Scientist: The target is a lipoyl-binding domain-containing protein from Bacillaceae, possibly just one domain of it: MMEYEVFPKRWGNGQIITSPVKGSVVCIRVETGGKVLEQELIVMIREERGNVKQILTGTNGIVDKVSVKVGDKVVRGDVLLFIKEVL

The starting binder is a nanobody, numbered sequentially along the chain: QVQLQESGGGLVQAGESLRLSCAASGGTSSIIAMGWFRQAPGKEREFVASITWSTGRTYAMDFVKGRFTISRDNSKNTLYLQMNSLKPEDTAVYYCAALAADVNYGGGGYFGYWGQGTQVTVSS

Predicted complex (target, then binder):
């Protein structure tokens, strides 16, 4: 079952994307310096039960830093990446 | 429901250190992560560092890497920021923030609880 998580708009001058679940990173659709549009798929995380959570951005911006790699194990609250909002 | 109170700010000279504290109270069992943000005069609020509450894993922005250390004491529900080698550009109001589980949001990616802030001023 695929589930979606849409992160809210930024506070400050950037958006911090954290994992909403415990699992393993199975897909990263962005790279440092890349542009993203609101509602764009950026990361996929497979939960221990096999469900895949699709992580979408809540803002337009430039990926400032990607803090994870495919295969990394994460828990809820771990930082995945940063997006600098662009008007 | 989560309430946050910062302390430890003040006026210091460049090169000196400060330790900020943030005591959490209220629905603290729902805390997933805590972090520090700062806002300099005329600037937008910016992320400084965070800690995943369950594991103690930390993350800090490159502009403070090596100088600031975030930590926590789970038994006291208290977040700390050790700030070393302070520079005038570190002058800001520092805010404690918490990412807490909320049934309306699934516990995702934003810090919804904030303290009132503590002023840090670094003179040259």
């Amino acid at each position: 079952m695929m589930e979606y998580e849409v992160f809210p708009k930024r506070w400050g001058n950037g958006q911090i994307i954290t994992s909403p679940v415990k699992g393993s990173v199975v897909c990263i659709r962005v790279e440092t310096g890349g542009k993203v549009l609101e509602q764009e798929l950026i990361v996929m995380i497979r939960e221990e039960r096999g469900n895949v959570k699709q992580i979408l951005t809540g803002t337009n911006g430039i990926v400032d830093k990607v803090s994870v790699k495919v295969g990394d194990k994460v828990v809820r609250g771990d930082v995945l990446l940063f997006i600098k909002e662009v008007l | 429901q989560v309430q946050l109170q910062e302390s430890g700010g003040g006026l210091v000279q460049a090169g000196e250190s400060l330790r900020l504290s943030c005591a959490a109270s209220g629905g603290t069992s729902s805390i997933i992560a805590m972090g520090w943000f700062r806002q300099a005069p005329g600037k937008e609020r910016e992320f400084v560092a965070s800690i995943t509450w369950s594991t103690g894993r930390t993350y800090a922005m490159d502009f403070v890497k090596g100088r600031f250390t975030i930590s926590r004491d789970n038994s006291k529900n208290t977040l700390y920021l050790q700030m070393n080698s302070l520079k005038p550009e570190d002058t800001a109001v520092y805010y404690c923030a918490a990412l807490a589980a909320d049934v309306n949001y699934g516990g995702g990616g934003y810090f919804g609880y904030w303290g009132q802030g503590t002023q840090v001023t670094v003179s040259s």

Colleague: Every structure and outcome here is a computed prediction, with no laboratory measurement behind it.

Scientist: What does R57L do in the binder's CDR2?

Colleague: The predicted effect is negative. Arg57 forms a salt bridge with the target's Asp78, and with leucine the binder can no longer be placed reliably. Leucine has no charge to offer a carboxylate, which probably accounts for the loss.

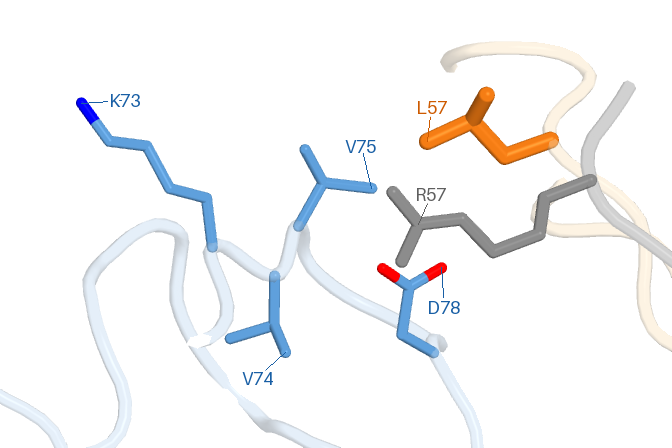
R57L near the target's Val75 and Asp78, with the old side chain gray, the new one orange and target residues blue. The close-ups each come from a single predicted structure, whose polar contacts are dashed; the text counts only contacts that most of the models share.

Scientist: How about A101S with G106D, both in CDR3?

Colleague: That pair is predicted to be neutral. Alanine and serine at 101 both just graze the target's Arg76, while position 106 trades a faint contact with its Pro20 for one with Tyr4. Neither seems to bear much load, and the starting design remains the running best.

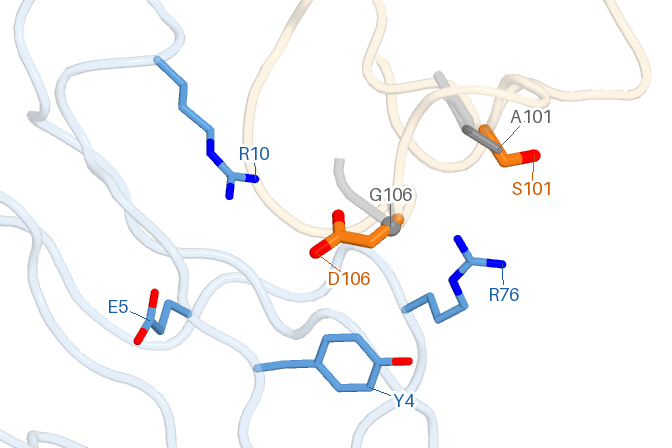
G106D and A101S, with the target's Tyr4, Glu5, Arg10 and Arg76.

Scientist: And T52F in CDR2 with Y110V in CDR3?

Colleague: A large predicted loss. The binder's Thr52 hydrogen-bonds to the target's Asp78, and its Tyr110 rests against the target's Pro8 and Trp11. The mutant has no dependable binding mode. Phenylalanine removes a hydroxyl and valine removes a ring, so either could be responsible.

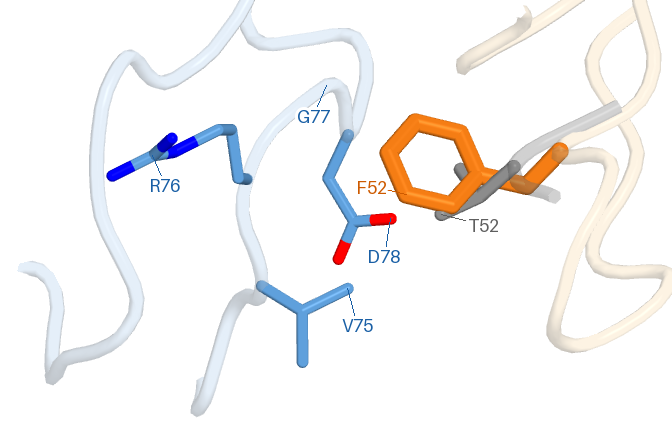
T52F beside the target's Val75, Arg76, Gly77 and Asp78.

Scientist: What about T52H, together with A100S in CDR3?

Colleague: This mutant ranks far worse, and its placement is uncertain. Ala100 has no stable contact to lose, so I suspect position 52: histidine can hydrogen-bond, but its ring may not fit where threonine reaches the target's Asp78. The pairing leaves that unproven.

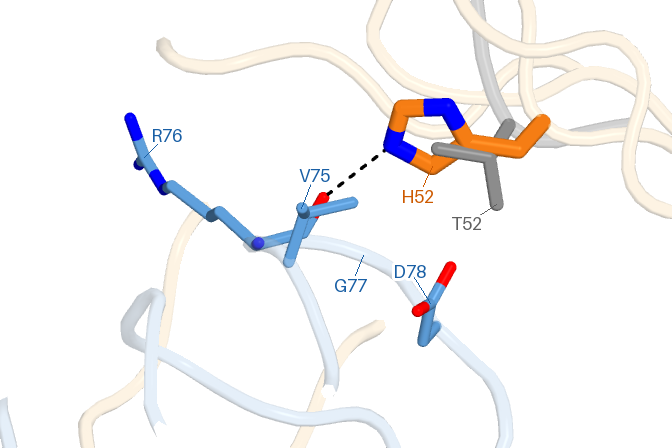
T52H with target residues Val75 through Asp78.

Scientist: Suppose we combine S50Y in CDR2 with L99N in CDR3.

Colleague: The ranking hardly moves. Serine only brushes the target's Val79, whereas Tyr50 lies against Val79 and Gly77 and hydrogen-bonds to the Gly77 backbone. The binder's Gly109 also gains a backbone bond to the target's Ile16. However, Asn99 largely gives up leucine's packing against the target's Thr18, and framework contacts with its Asn13, Lys65 and Phe82 disappear. The changes may cancel, and neither mutation is kept.

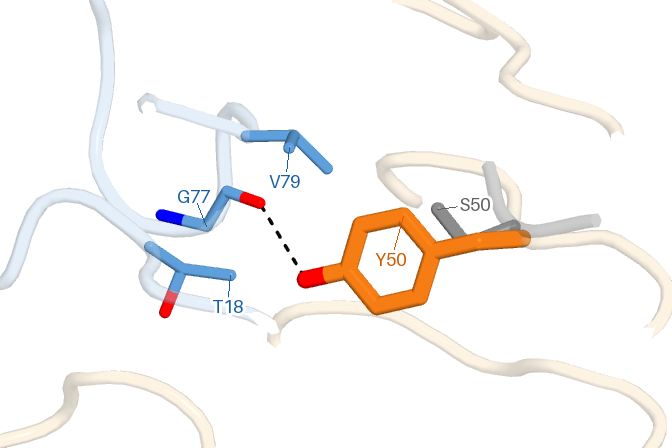
S50Y with the target's Thr18, Gly77 and Val79.

Scientist: What does G106D do alone?

Colleague: It is predicted to be neutral. Glycine's slight contact with the target's Pro20 goes, and aspartate finds no steady partner. The position appears to tolerate an acid without benefiting from it.

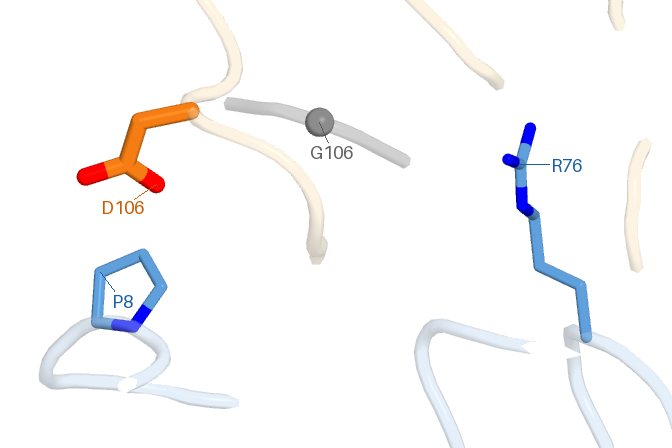
G106D with the target's Pro8 and Arg76.

Scientist: How does Y59R in CDR2 fare?

Colleague: The predicted effect is strongly negative. Tyr59 lies against the target's Ser67 and Val79, and with arginine no convincing complex emerges. A flexible, charged chain is probably a poor substitute for a flat ring on that surface.

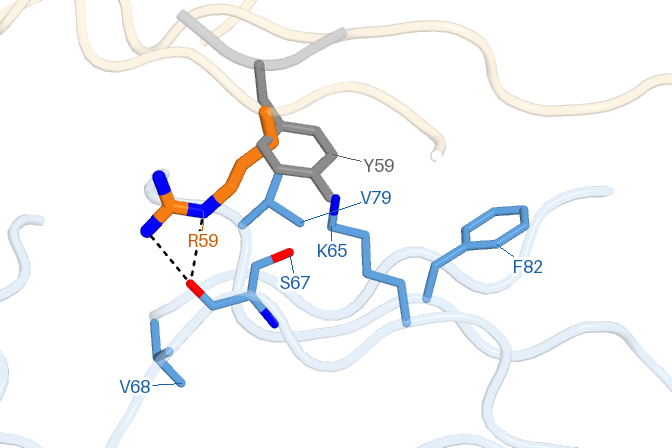
Y59R with the target's Lys65, Ser67, Val79 and Phe82.

Scientist: And L99E together with G106D?

Colleague: That is a predicted gain, and it becomes the running best. Where leucine simply leans on the target's Thr18, Glu99 hydrogen-bonds to it, making use of threonine's polar side. Asp106 only skims the target's Pro8, and the binder's Phe37 and Thr55 lose their packing against Trp11 and Val75, respectively. Since G106D alone is neutral, Glu99 is the likelier cause, but both carry forward.

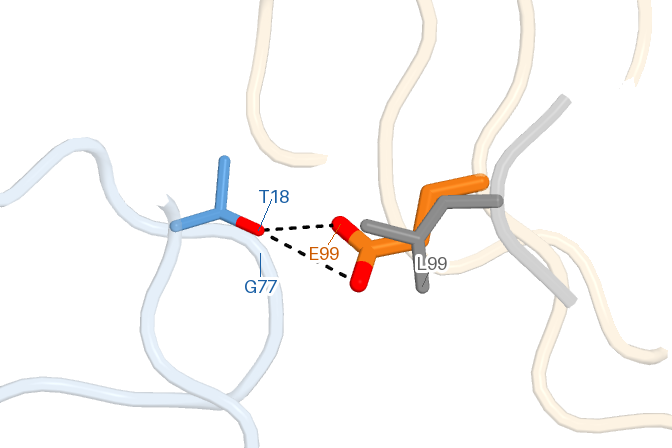
L99E beside the target's Thr18 and Gly77.

Scientist: What happens with I32G in CDR1?

Colleague: It ranks better and joins the running best. Isoleucine presses against the target's Arg76, while glycine makes only light contact with Arg76 and Gly77. The binder shifts: its Ser30 backbone now hydrogen-bonds to Arg76, and its Glu99 leaves Thr18 for a salt bridge with that same arginine. The bridge from the binder's Asp62 to the target's Lys65 is lost. Removing bulk seems to let polar partners reach Arg76.

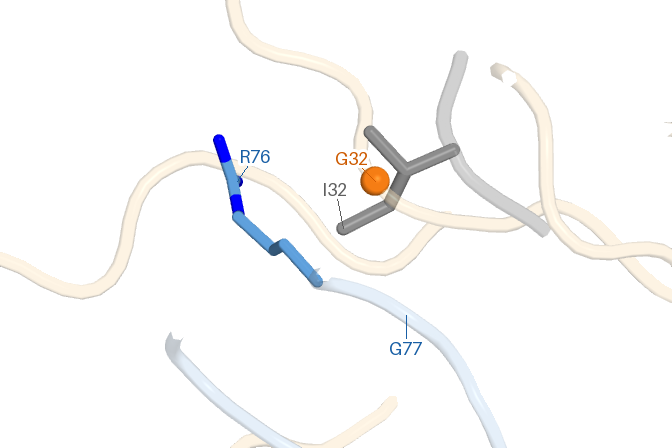
I32G next to the target's Arg76 and Gly77.

Scientist: What about Y110T in CDR3?

Colleague: This is predicted to be beneficial, so the running best takes it on. By now Tyr110 only grazes the target's Gln15, Ile16 and Thr18. Threonine nestles against Pro8, Trp11 and Gly12 and hydrogen-bonds to the Gly12 backbone. The binder moves again, bringing its framework Phe37 against the target's Asn13, and the backbones of its Arg45 and Phe47 into hydrogen bonds with Gln15. A compact polar residue apparently suits this target loop.

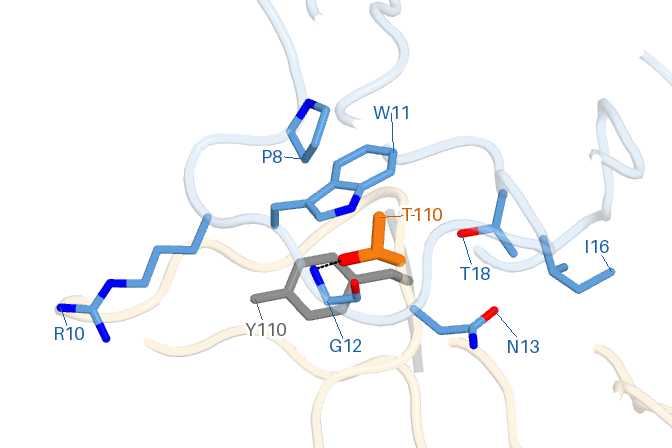
Y110T among the target's Pro8, Trp11, Gly12 and neighboring residues.

Scientist: How does Y59H compare with that design?

Colleague: It ranks far worse. In the running best, Tyr59 packs against the target's Asp78 and Val79 and hydrogen-bonds to both Asp78 and the Val79 backbone. Histidine keeps only the Val79 packing, probably because it falls short of tyrosine's hydroxyl. With the arginine result, this suggests that both ring and reach matter.

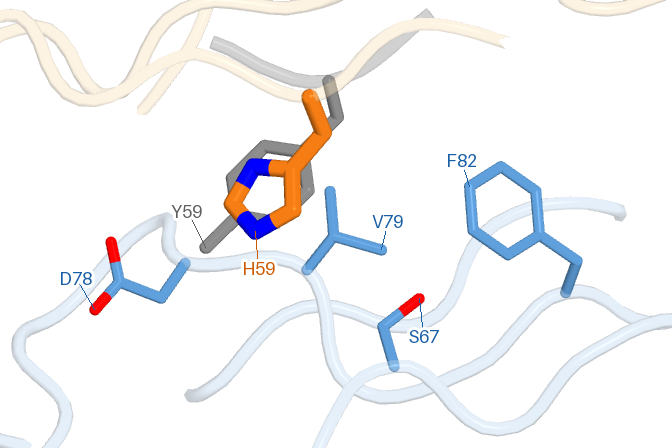
Y59H with the target's Ser67, Asp78, Val79 and Phe82.

Scientist: And N104H with F111E, both in CDR3?

Colleague: A predicted loss. The Asn104 backbone bonds to the target's Arg10, while Phe111 covers its Ile16 and pairs backbone to backbone with Asn13. Neither replacement holds a stable contact. The binder shifts, losing its framework contacts with Asn13 and Gln15 and picking up packing against Trp11 and Gly12. Glutamate is a poor match for isoleucine, though either mutation could contribute.

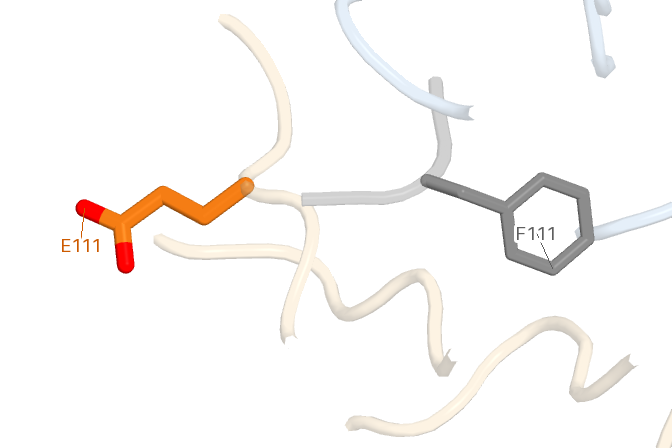
F111E, with the old binder overlaid on the new pose and no target residue near enough to draw.

Scientist: What does Y113F do, at the end of CDR3?

Colleague: The predicted effect is negligible. Neither ring makes lasting contact with the target, so the hydroxyl seems dispensable. The running best keeps tyrosine.

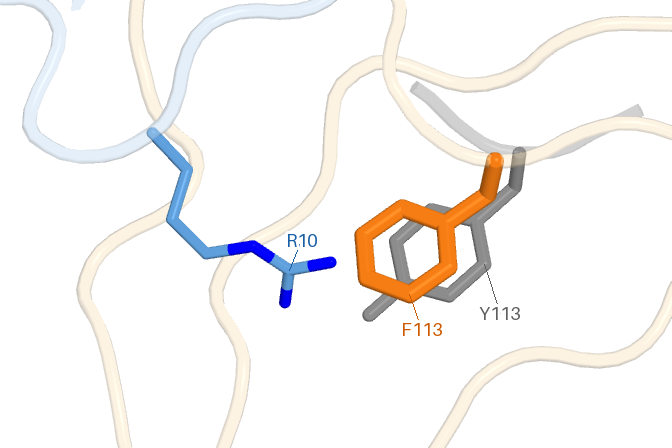
Y113F with the target's Arg10.

Scientist: Suppose G32I goes in with G109T in CDR3.

Colleague: That is predicted to be strongly deleterious. Ile32 sits against the target's Arg76 and Gly77, the binder shifts, and its Ser30 and Glu99 lose Arg76, with Glu99 returning to Thr18. Gly109 uses its backbone to hydrogen-bond with the target's Thr18, whereas threonine makes only loose contacts nearby. Restoring isoleucine plausibly undoes the earlier gain, and a branched residue at 109 may disturb the backbone pairing, but their shares are unclear.

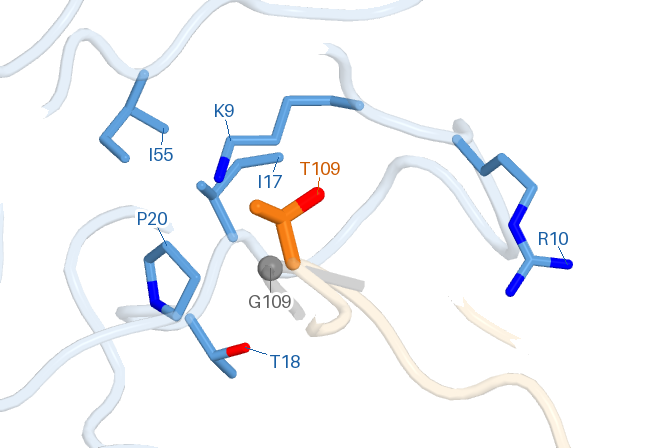
G109T with the target's Lys9, Arg10, Ile17, Thr18, Pro20 and Ile55.

Scientist: How about G32R with T52L?

Colleague: The predicted loss is large, and no reliable arrangement remains. In the running best, Thr52 fits against the target's Gly77 and hydrogen-bonds to its backbone and to Asp78, which leucine's side chain cannot do. Arginine at 32 would also put bulk and positive charge near the target's Arg76. Either could be enough.

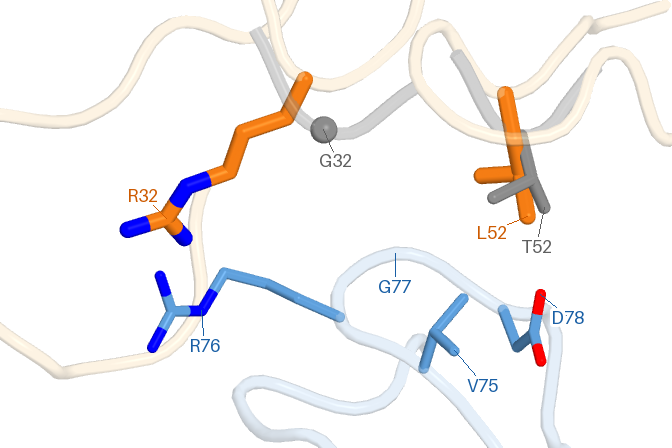
T52L and G32R with the target's Val75, Arg76, Gly77 and Asp78.

Scientist: What about F111V by itself?

Colleague: It ranks far worse. Valine keeps neither phenylalanine's packing against the target's Ile16 nor its backbone bond with Asn13. As the binder shifts, its Phe37 moves from Asn13 to Trp11, and the framework bonds to Gln15 vanish. Being hydrophobic is evidently insufficient here, and the large ring probably helps seat the loop.

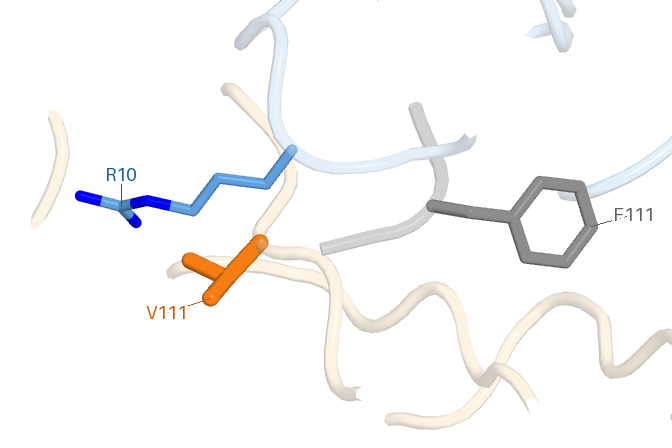
F111V and the target's Arg10, with the old binder superimposed on the new pose.

Scientist: And G108L, in the same loop?

Colleague: The predicted effect is sharply negative. Glycine lightly touches the target's Phe7, Pro8 and Pro20, whereas leucine ends up grazing Lys9 and Arg10. The binder is displaced, its Phe37 and Phe47 meeting Trp11 while the framework contacts with Asn13 and Gln15 go. Glycine's own contacts explain little, so its small size or backbone freedom may be what matters.

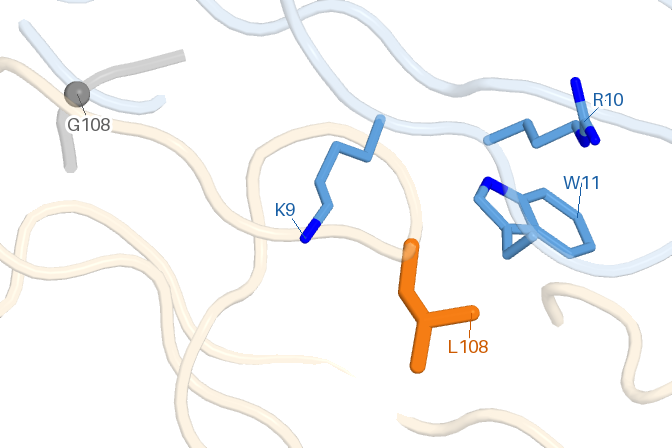
G108L with the target's Lys9, Arg10 and Trp11, the old binder overlaid on the new pose.

Scientist: What does R57S do in CDR2?

Colleague: It brings a large predicted loss. Arginine's salt bridge to the target's Asp78 disappears, and serine makes no steady contact. The binder's Asp106 is no longer close to the target's like-charged Glu5, but that does not compensate. With leucine also ranking worse, position 57 seems to need a long, positive side chain.

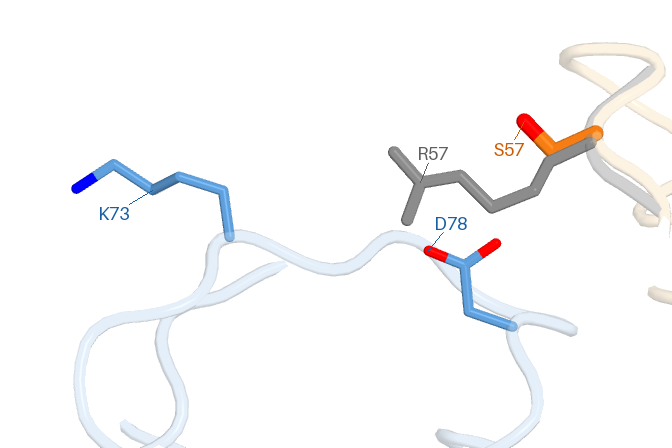
R57S with the target's Lys73 and Asp78.

Scientist: Which design is best overall?

Colleague: The one carrying I32G, L99E, G106D and Y110T. It ranks far better than the start, and its interface is predicted with confidence: QVQLQESGGGLVQAGESLRLSCAASGGTSSIGAMGWFRQAPGKEREFVASITWSTGRTYAMDFVKGRFTISRDNSKNTLYLQMNSLKPEDTAVYYCAAEAADVNYDGGGTFGYWGQGTQVTVSS

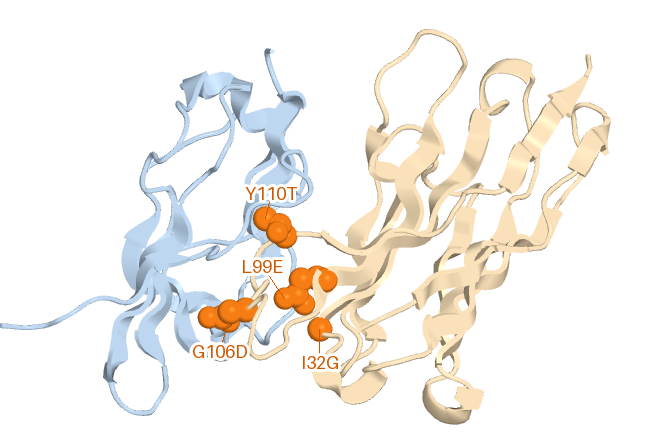
The whole final complex, target pale blue and binder pale orange, with side chains that differ from the start as orange spheres.

Scientist: So what does this target want from a binder?

Colleague: The predictions favor engaging two patches. On the target's Arg76 to Val79 loop, Asp78 is met by the binder's positive Arg57, small hydroxyl-bearing Thr52 and long aromatic Tyr59, although Thr52 is only ever changed alongside another residue. The target's Arg76 pairs with acidic Glu99 and the Ser30 backbone, with glycine at 32 apparently leaving room.

Along the target's Pro8 to Thr18 stretch, they favor a close-fitting CDR3: glycine at 108 and probably 109, compact polar threonine at 110, and phenylalanine at 111 against the target's Ile16. The framework's Phe37 and Phe47 also cover Ile16, its Arg45 and Phe47 backbones bond to Gln15, and its Phe47 and Met61 meet the target's Phe82.

Binder positions 101, 106 and 113 look more forgiving, though Asp106 sits near the target's Glu5 and shows no benefit alone. The predictions argue against removing partners of the target's Asp78, shrinking the ring at binder position 111, or adding bulk at 32, 52, 108 or 109.